# Side-chain substitutions in a minibinder against a DUF4296 protein

The binder covered a helical surface of a DUF4296 domain-containing protein from Bacteroidota, where methionine, leucine and aromatic side chains lay among charged and polar ones. The 94-residue minibinder met this surface mainly through helix 1, with helix 2 alongside.

Target sequence: MRKSLVFSLWCLAALLFSCGEKVKEQPSLSNEKISHIMADLFTAEAATNGLSGYPKDSLMQVYFKQVLDMHGVSKEEYEKDLRLISNDLPRMEAIVKNAEALLSPEKKEENTENK

Starting binder: SRKAALRFLLNFESFRVNDLIFDVHPLNNASDDELDEETKKEIRKALKEKAKQILEDVEKLIKIFEEEGADEDDIEKLKKMAKILKEIIKELDQ

This is the structural model for those sequences.
Amino acid sequence: MRKSLVFSLWCLAALLFSCGEKVKEQPSLSNEKISHIMADLFTAEAATNGLSGYPKDSLMQVYFKQVLDMHGVSKEEYEKDLRLISNDLPRMEAIVKNAEALLSPEKKEENTENK
Amino acid sequence: SRKAALRFLLNFESFRVNDLIFDVHPLNNASDDELDEETKKEIRKALKEKAKQILEDVEKLIKIFEEEGADEDDIEKLKKMAKILKEIIKELDQ
Repeated sequence: MRKSLVFSLWCLAALLFSCGEKVKEQPSLSNEKISHIMADLFTAEAATNGLSGYPKDSLMQVYFKQVLDMHGVSKEEYEKDLRLISNDLPRMEAIVKNAEALLSPEKKEENTENK
Repeated sequence: SRKAALRFLLNFESFRVNDLIFDVHPLNNASDDELDEETKKEIRKALKEKAKQILEDVEKLIKIFEEEGADEDDIEKLKKMAKILKEIIKELDQ
């Protein structure tokens, strides 16, 4: 019996995985959109900084929903995208840095070019 | 910054856990007799799957927080979330 037939089956299976290999899921939202939502969430969290414990958590739940609604994004959609990005901490850090920049005077000029 | 990224992820997981608790609470009280048993079974299954998904994400985040040397109080919060999620999964299996 030839072991080359077994290798041929494995190579065919590998080719099927390569050709039908699932591309890593990509976020459905652009990094820019994710950063804008995040910037609004940072602003909302800052509004709760005088609170702690359950009152802070309760108010953040309300604000989180409101921010997503403003952007027309479902909780499930944002959740899926954040789960994908969380596996790539450098990308997450870059998105957060962009969100922080949107809140600074220097970076806000990019957002105000459409005045 | 990296601290801001980690804190955001912690707050996001906290939101997901609290949201799950509010969805599970009525099923535990058995006060919702108007739902048929097939619908209750499907809701329990969906909530269990969600709880397992969040638990996976929280456990991964704990490892990231530990690797990055994050604040011990934040790591403790994540560990408490994981414990809550495990209790929810156990209850939904009953």

All structures, and all judgments of stronger, weaker or unchanged binding, were computed rather than measured. Each trial modified the current lead, meaning the best design up to that point. Residues belong to the binder unless identified as the target's.

## The helix 1 face and its helix 2 flank

Trial 1 made p.Leu9Tyr in helix 1, where leucine lay against target Ser86 and Met92. Predicted binding was essentially unchanged, and leucine stayed. Tyrosine added hydrogen bonds to the target backbone at Leu82 and Ser86, but Phe8 and Phe12 lost some packing, which may have offset the gain.

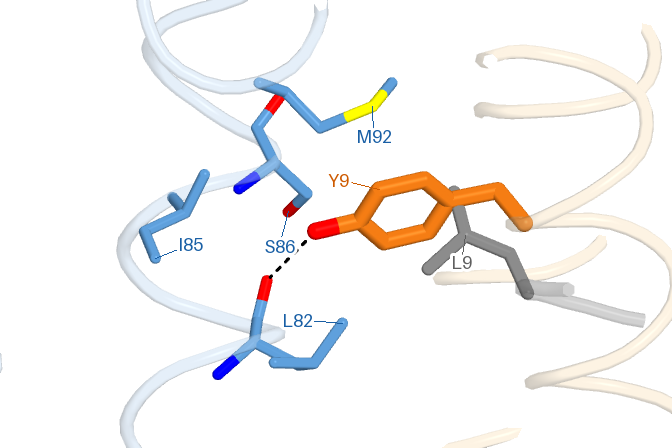
The p.Leu9Tyr site with target Leu82, Ser86 and Met92, showing the old side chain in gray, the new in orange and target residues in blue. Only one of the repeated predictions is pictured each time, with dashes for its possible hydrogen bonds; the description keeps to bonds found in a majority of the models.

Trial 2 introduced p.Phe22Leu farther along helix 1, where phenylalanine had no stable target contact. Modelled binding stayed about where it was, and the substitution was dropped. Leucine only grazed target Gln61 and Lys65, so little appeared to be gained or lost.

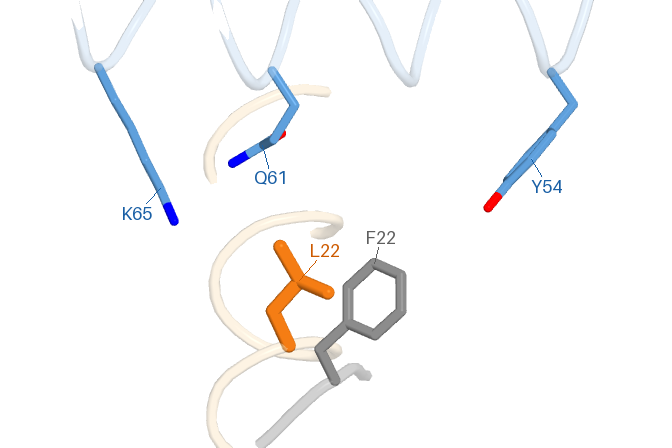
The p.Phe22Leu site with target Tyr54, Gln61 and Lys65.

Trial 3 tested p.Gln53Glu in helix 2, where glutamine rested on target Arg83. The substitution was predicted to be neutral and was not kept. Glutamate preserved the packing and added a salt bridge, perhaps of little value because Asp57 already paired with that arginine.

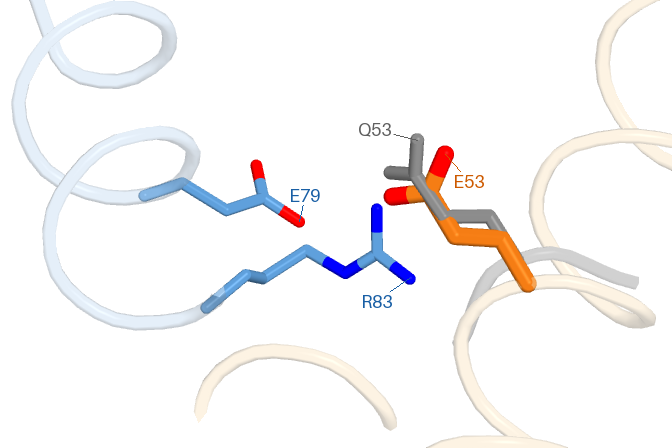
The p.Gln53Glu site with target Glu79 and Arg83.

Trial 4 made p.Phe8Tyr in helix 1, whose ring sat among target Met38, Leu41, Phe42, Tyr78, Leu82 and Met92. The variant outperformed the current lead in predicted binding and replaced it. Tyrosine retained only target Met38, Phe42 and Met92, but Ala5, Phe12 and Phe22 gained packing on target Met92, Tyr78 and Tyr54, respectively. The benefit may therefore have come from a better seating of the whole helix.

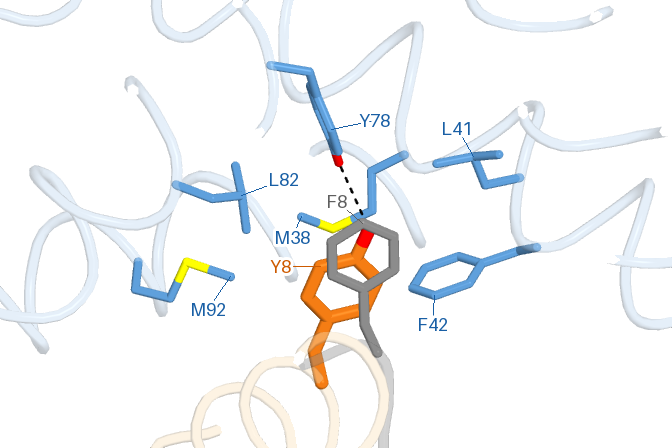
The p.Phe8Tyr site with target Met38, Phe42, Tyr78 and Met92.

## The far end of helix 1 and the polar rim

Trial 5 repeated p.Phe22Leu, with phenylalanine now lying against target Tyr54, Asp57 and Gln61. Computed binding was about the same, so phenylalanine remained. Leucine touched only target Tyr54, while Phe15 gained contact with target Met60, possibly in compensation.

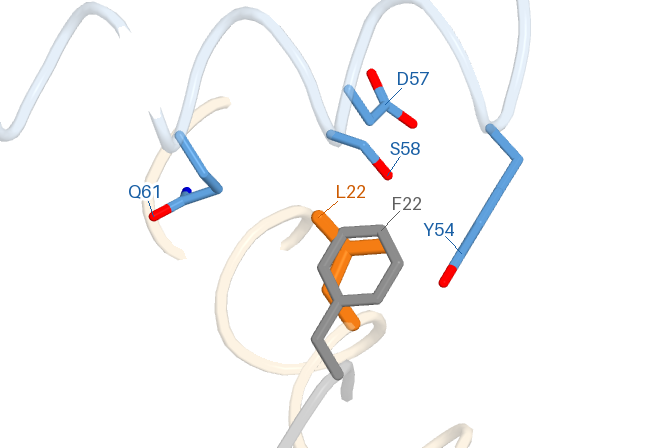
The p.Phe22Leu site with target Tyr54, Asp57 and Gln61.

Trial 6 combined p.Asp19Ser/p.Phe22Leu/p.Lys60Asn. Asp19 had touched target Gln61 and formed a salt bridge with target Lys75, Phe22 had the contacts just described, and Lys60 in helix 2 had no lasting partner. Predicted binding improved, and all three were carried forward. Ser19 and Asn60 hydrogen-bonded to target Gln61 and Asn87, respectively, and Leu22 lay against target Tyr54 and Gln61. Leu22 alone had been neutral, but this trial could not apportion the gain.

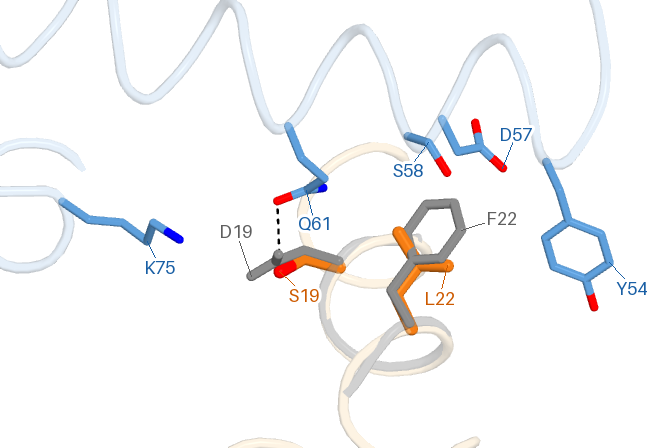
The p.Asp19Ser/p.Phe22Leu sites with target Tyr54, Gln61 and Lys75, the old binder superimposed on the new pose.

## The hydrophobic center and surrounding charges

Trial 7 applied p.Arg2Tyr/p.Tyr8Val/p.Arg16Asp to helix 1. Arg2 and Arg16 had formed salt bridges with target Glu93 and Glu79, respectively, and Tyr8 had contacted target Met38, Phe42 and Met92. The combination was a large predicted loss and was discarded. No reliable bound arrangement emerged. Losing both salt bridges, shrinking the ring and placing an acid near target Glu79 could each have contributed.

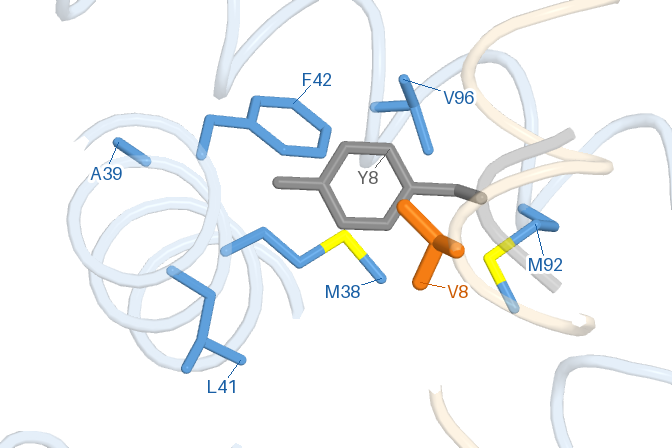
The p.Tyr8Val site with target Met38, Phe42 and Met92.

Trial 8 made p.Phe12Ala in the middle of helix 1, where the ring met target Phe64, Tyr78, Glu79 and Leu82. The variant underperformed the current lead in modelled binding and was set aside. Alanine scarcely reached target Leu82, suggesting that a methyl group could not fill this largely nonpolar site.

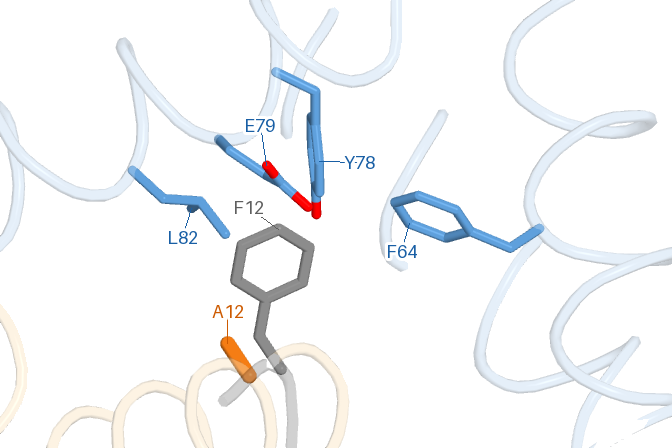
The p.Phe12Ala site with target Phe64, Tyr78, Glu79 and Leu82.

Trial 9 combined p.Ala5Leu/p.Leu9Val/p.Asp57Leu. Ala5 had sat against target Met92 and Glu93, Leu9 against target Ser86 and Met92, and Asp57 had paired with target Arg83. Predicted binding was severely impaired, and none was retained. The variant could not be placed with confidence. Crowding at position 5, shorter reach at 9 and a lost salt bridge at 57 were plausible but inseparable causes.

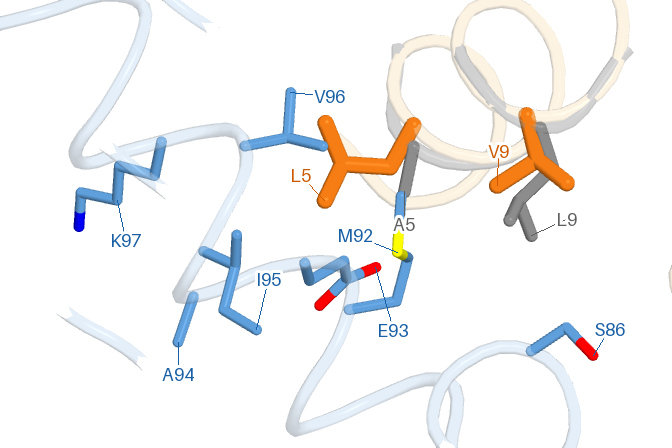
The p.Ala5Leu/p.Leu9Val sites with target Ser86, Met92 and Glu93, the variant superimposed on the earlier pose.

Trial 10 introduced p.Glu42Asp at a helix 2 position with no persistent target contact. Computed binding held roughly level, and glutamate stayed. Aspartate, shorter but equally charged, likewise found no partner.

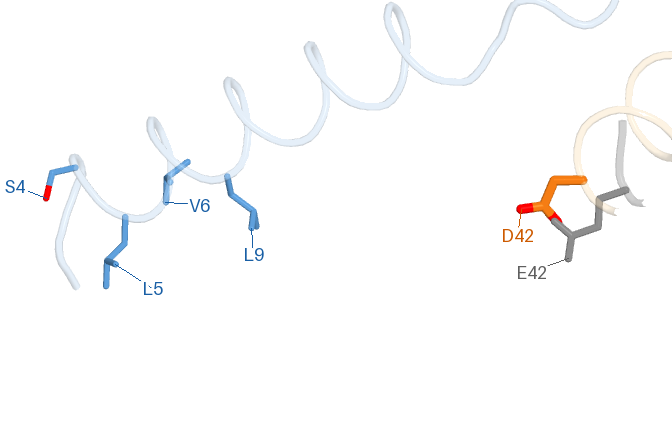
The p.Glu42Asp site with target Ser4, Leu5, Val6 and Leu9.

## Around target Glu79

Trial 11 tested p.Arg16Tyr, replacing an arginine that formed a salt bridge with target Glu79 while lying near the like-charged target Arg83. This was a major setback for predicted binding, and arginine was retained. Tyrosine still touched the glutamate but could not pair with its charge, and Arg2 lost packing on target Glu93. The salt bridge apparently outweighed any nearby repulsion.

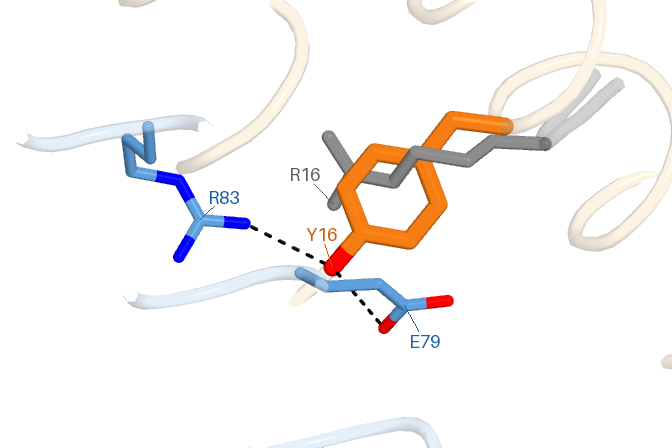
The p.Arg16Tyr site with target Glu79 and Arg83.

Trial 12 made p.Lys50Tyr in helix 2, where lysine had lost its salt bridge to target Glu79 in trial 6 and now lacked a stable contact. The variant surpassed the current lead in modelled binding and succeeded it. Tyrosine both rested on and hydrogen-bonded to that glutamate. Here it probably supplemented the Arg16 salt bridge, whereas tyrosine at position 16 had removed it.

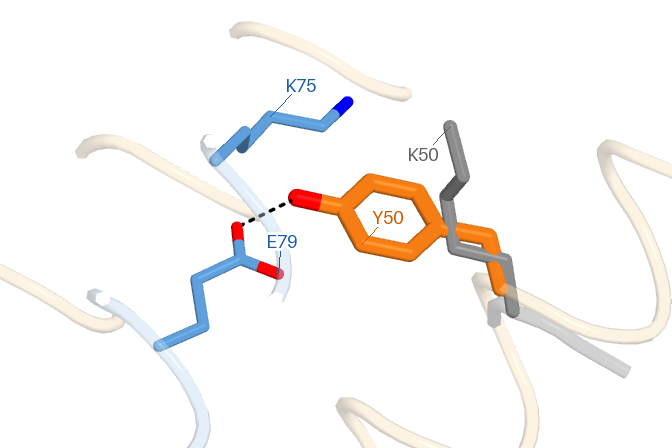
The p.Lys50Tyr site with target Lys75 and Glu79.

## Helix 1 opposite target Ser86 and Gln61

Trial 13 repeated p.Leu9Tyr, with leucine still against target Ser86 and Met92. Predicted binding was improved, and tyrosine was adopted. It kept those contacts, added packing on target Leu82 and hydrogen-bonded to that residue's backbone. Ala5 and Asn18 reached target Val96 and Asp57, respectively, although Leu6 and Tyr8 lost packing. The contrast with trial 1 suggested that the benefit depended on the intervening substitutions.

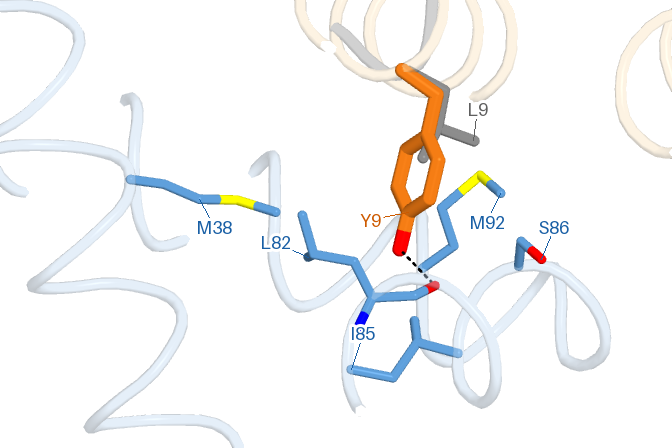
The p.Leu9Tyr site with target Leu82, Ser86 and Met92, the old binder superimposed on the new pose.

Trial 14 introduced p.Ser19Asp, restoring the starting residue where serine hydrogen-bonded to target Gln61. Modelled binding became much worse, so serine stayed. Aspartate regained the salt bridge to target Lys75, but positions 19 and 23 both lost hydrogen bonding to target Gln61, and Leu22 and Ile64 lost packing. In this background, the serine-supported network seemed more valuable than the charge pair.

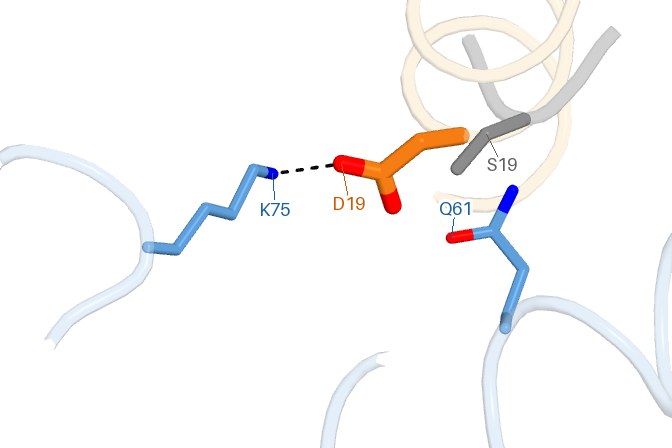
The p.Ser19Asp site with target Gln61 and Lys75.

## The periphery of the interface

Trial 15 made p.His25Asp in helix 1, where histidine did not consistently touch the target. It was neutral for predicted binding and was not carried forward. Aspartate also formed no lasting contact, its charge probably too distant to matter.

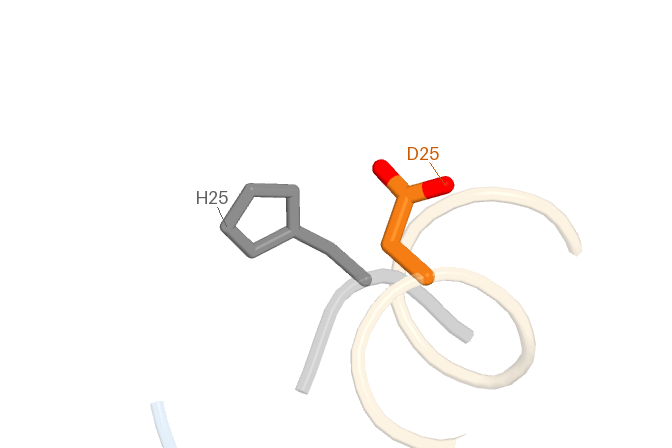
The p.His25Asp site, with no target residue near enough to draw.

Trial 16 combined p.Ser14Gly/p.Lys48Leu/p.Glu59Lys/p.Asp73Lys across all three helices, at positions lacking stable target contacts. The variant exceeded the current lead in computed binding, and all four were kept. None of the new residues engaged the target steadily, so direct contacts did not explain the gain. Elsewhere, Leu6 and Tyr8 regained packing on target Leu89 and Leu82, respectively, and Tyr9 added a hydrogen bond to the target Ser86 backbone, while Ala5, Ser19 and Leu22 lost some packing. An indirect effect of shape or net charge was possible, but no single substitution could be credited.

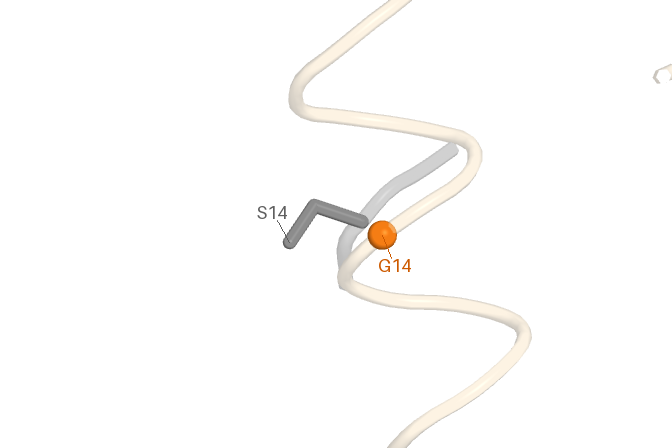
The p.Ser14Gly site, with no target residue near enough to draw.

## The interface as a whole

The trial 16 variant was the best overall, with a confidently modelled interface and far better predicted binding than the starting design.

Final binder: SRKAALRYYLNFEGFRVNSLILDVHPLNNASDDELDEETKKEIRKALLEYAKQILEDVKNLIKIFEEEGADEKDIEKLKKMAKILKEIIKELDQ

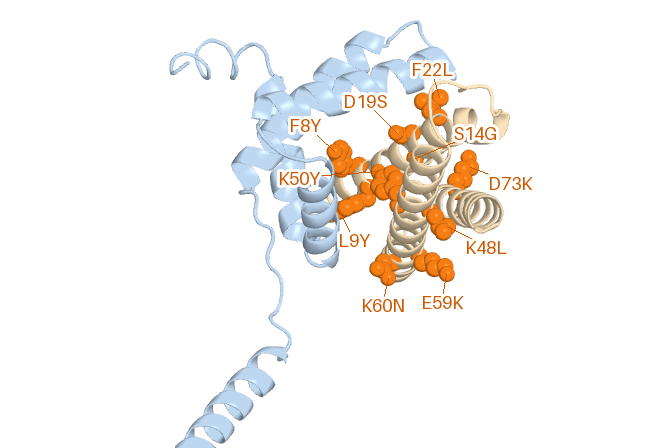
The final complex, with the target in pale blue, the binder in pale orange and side chains differing from the start as orange spheres.

The predictions favored an aromatic center on helix 1: Tyr8 against target Met38 and Phe42 and hydrogen-bonded to target Tyr78, Tyr9 bonded to the target backbone, and Phe12 and the untested Phe15 against target Phe64. Around it, they favored positively charged Arg16 and hydrogen-bonding Tyr50 at target Glu79, and small, neutral Ser19 at target Gln61. The best model also kept compact Ala5 and salt bridges from Arg2 and Asp57 to target Glu93 and Arg83, although these positions were varied only in combinations. The predictions argued against trimming position 12 to alanine, exchanging Arg16 for tyrosine or returning aspartate to position 19, and gave no reason to assume that an added salt bridge would help.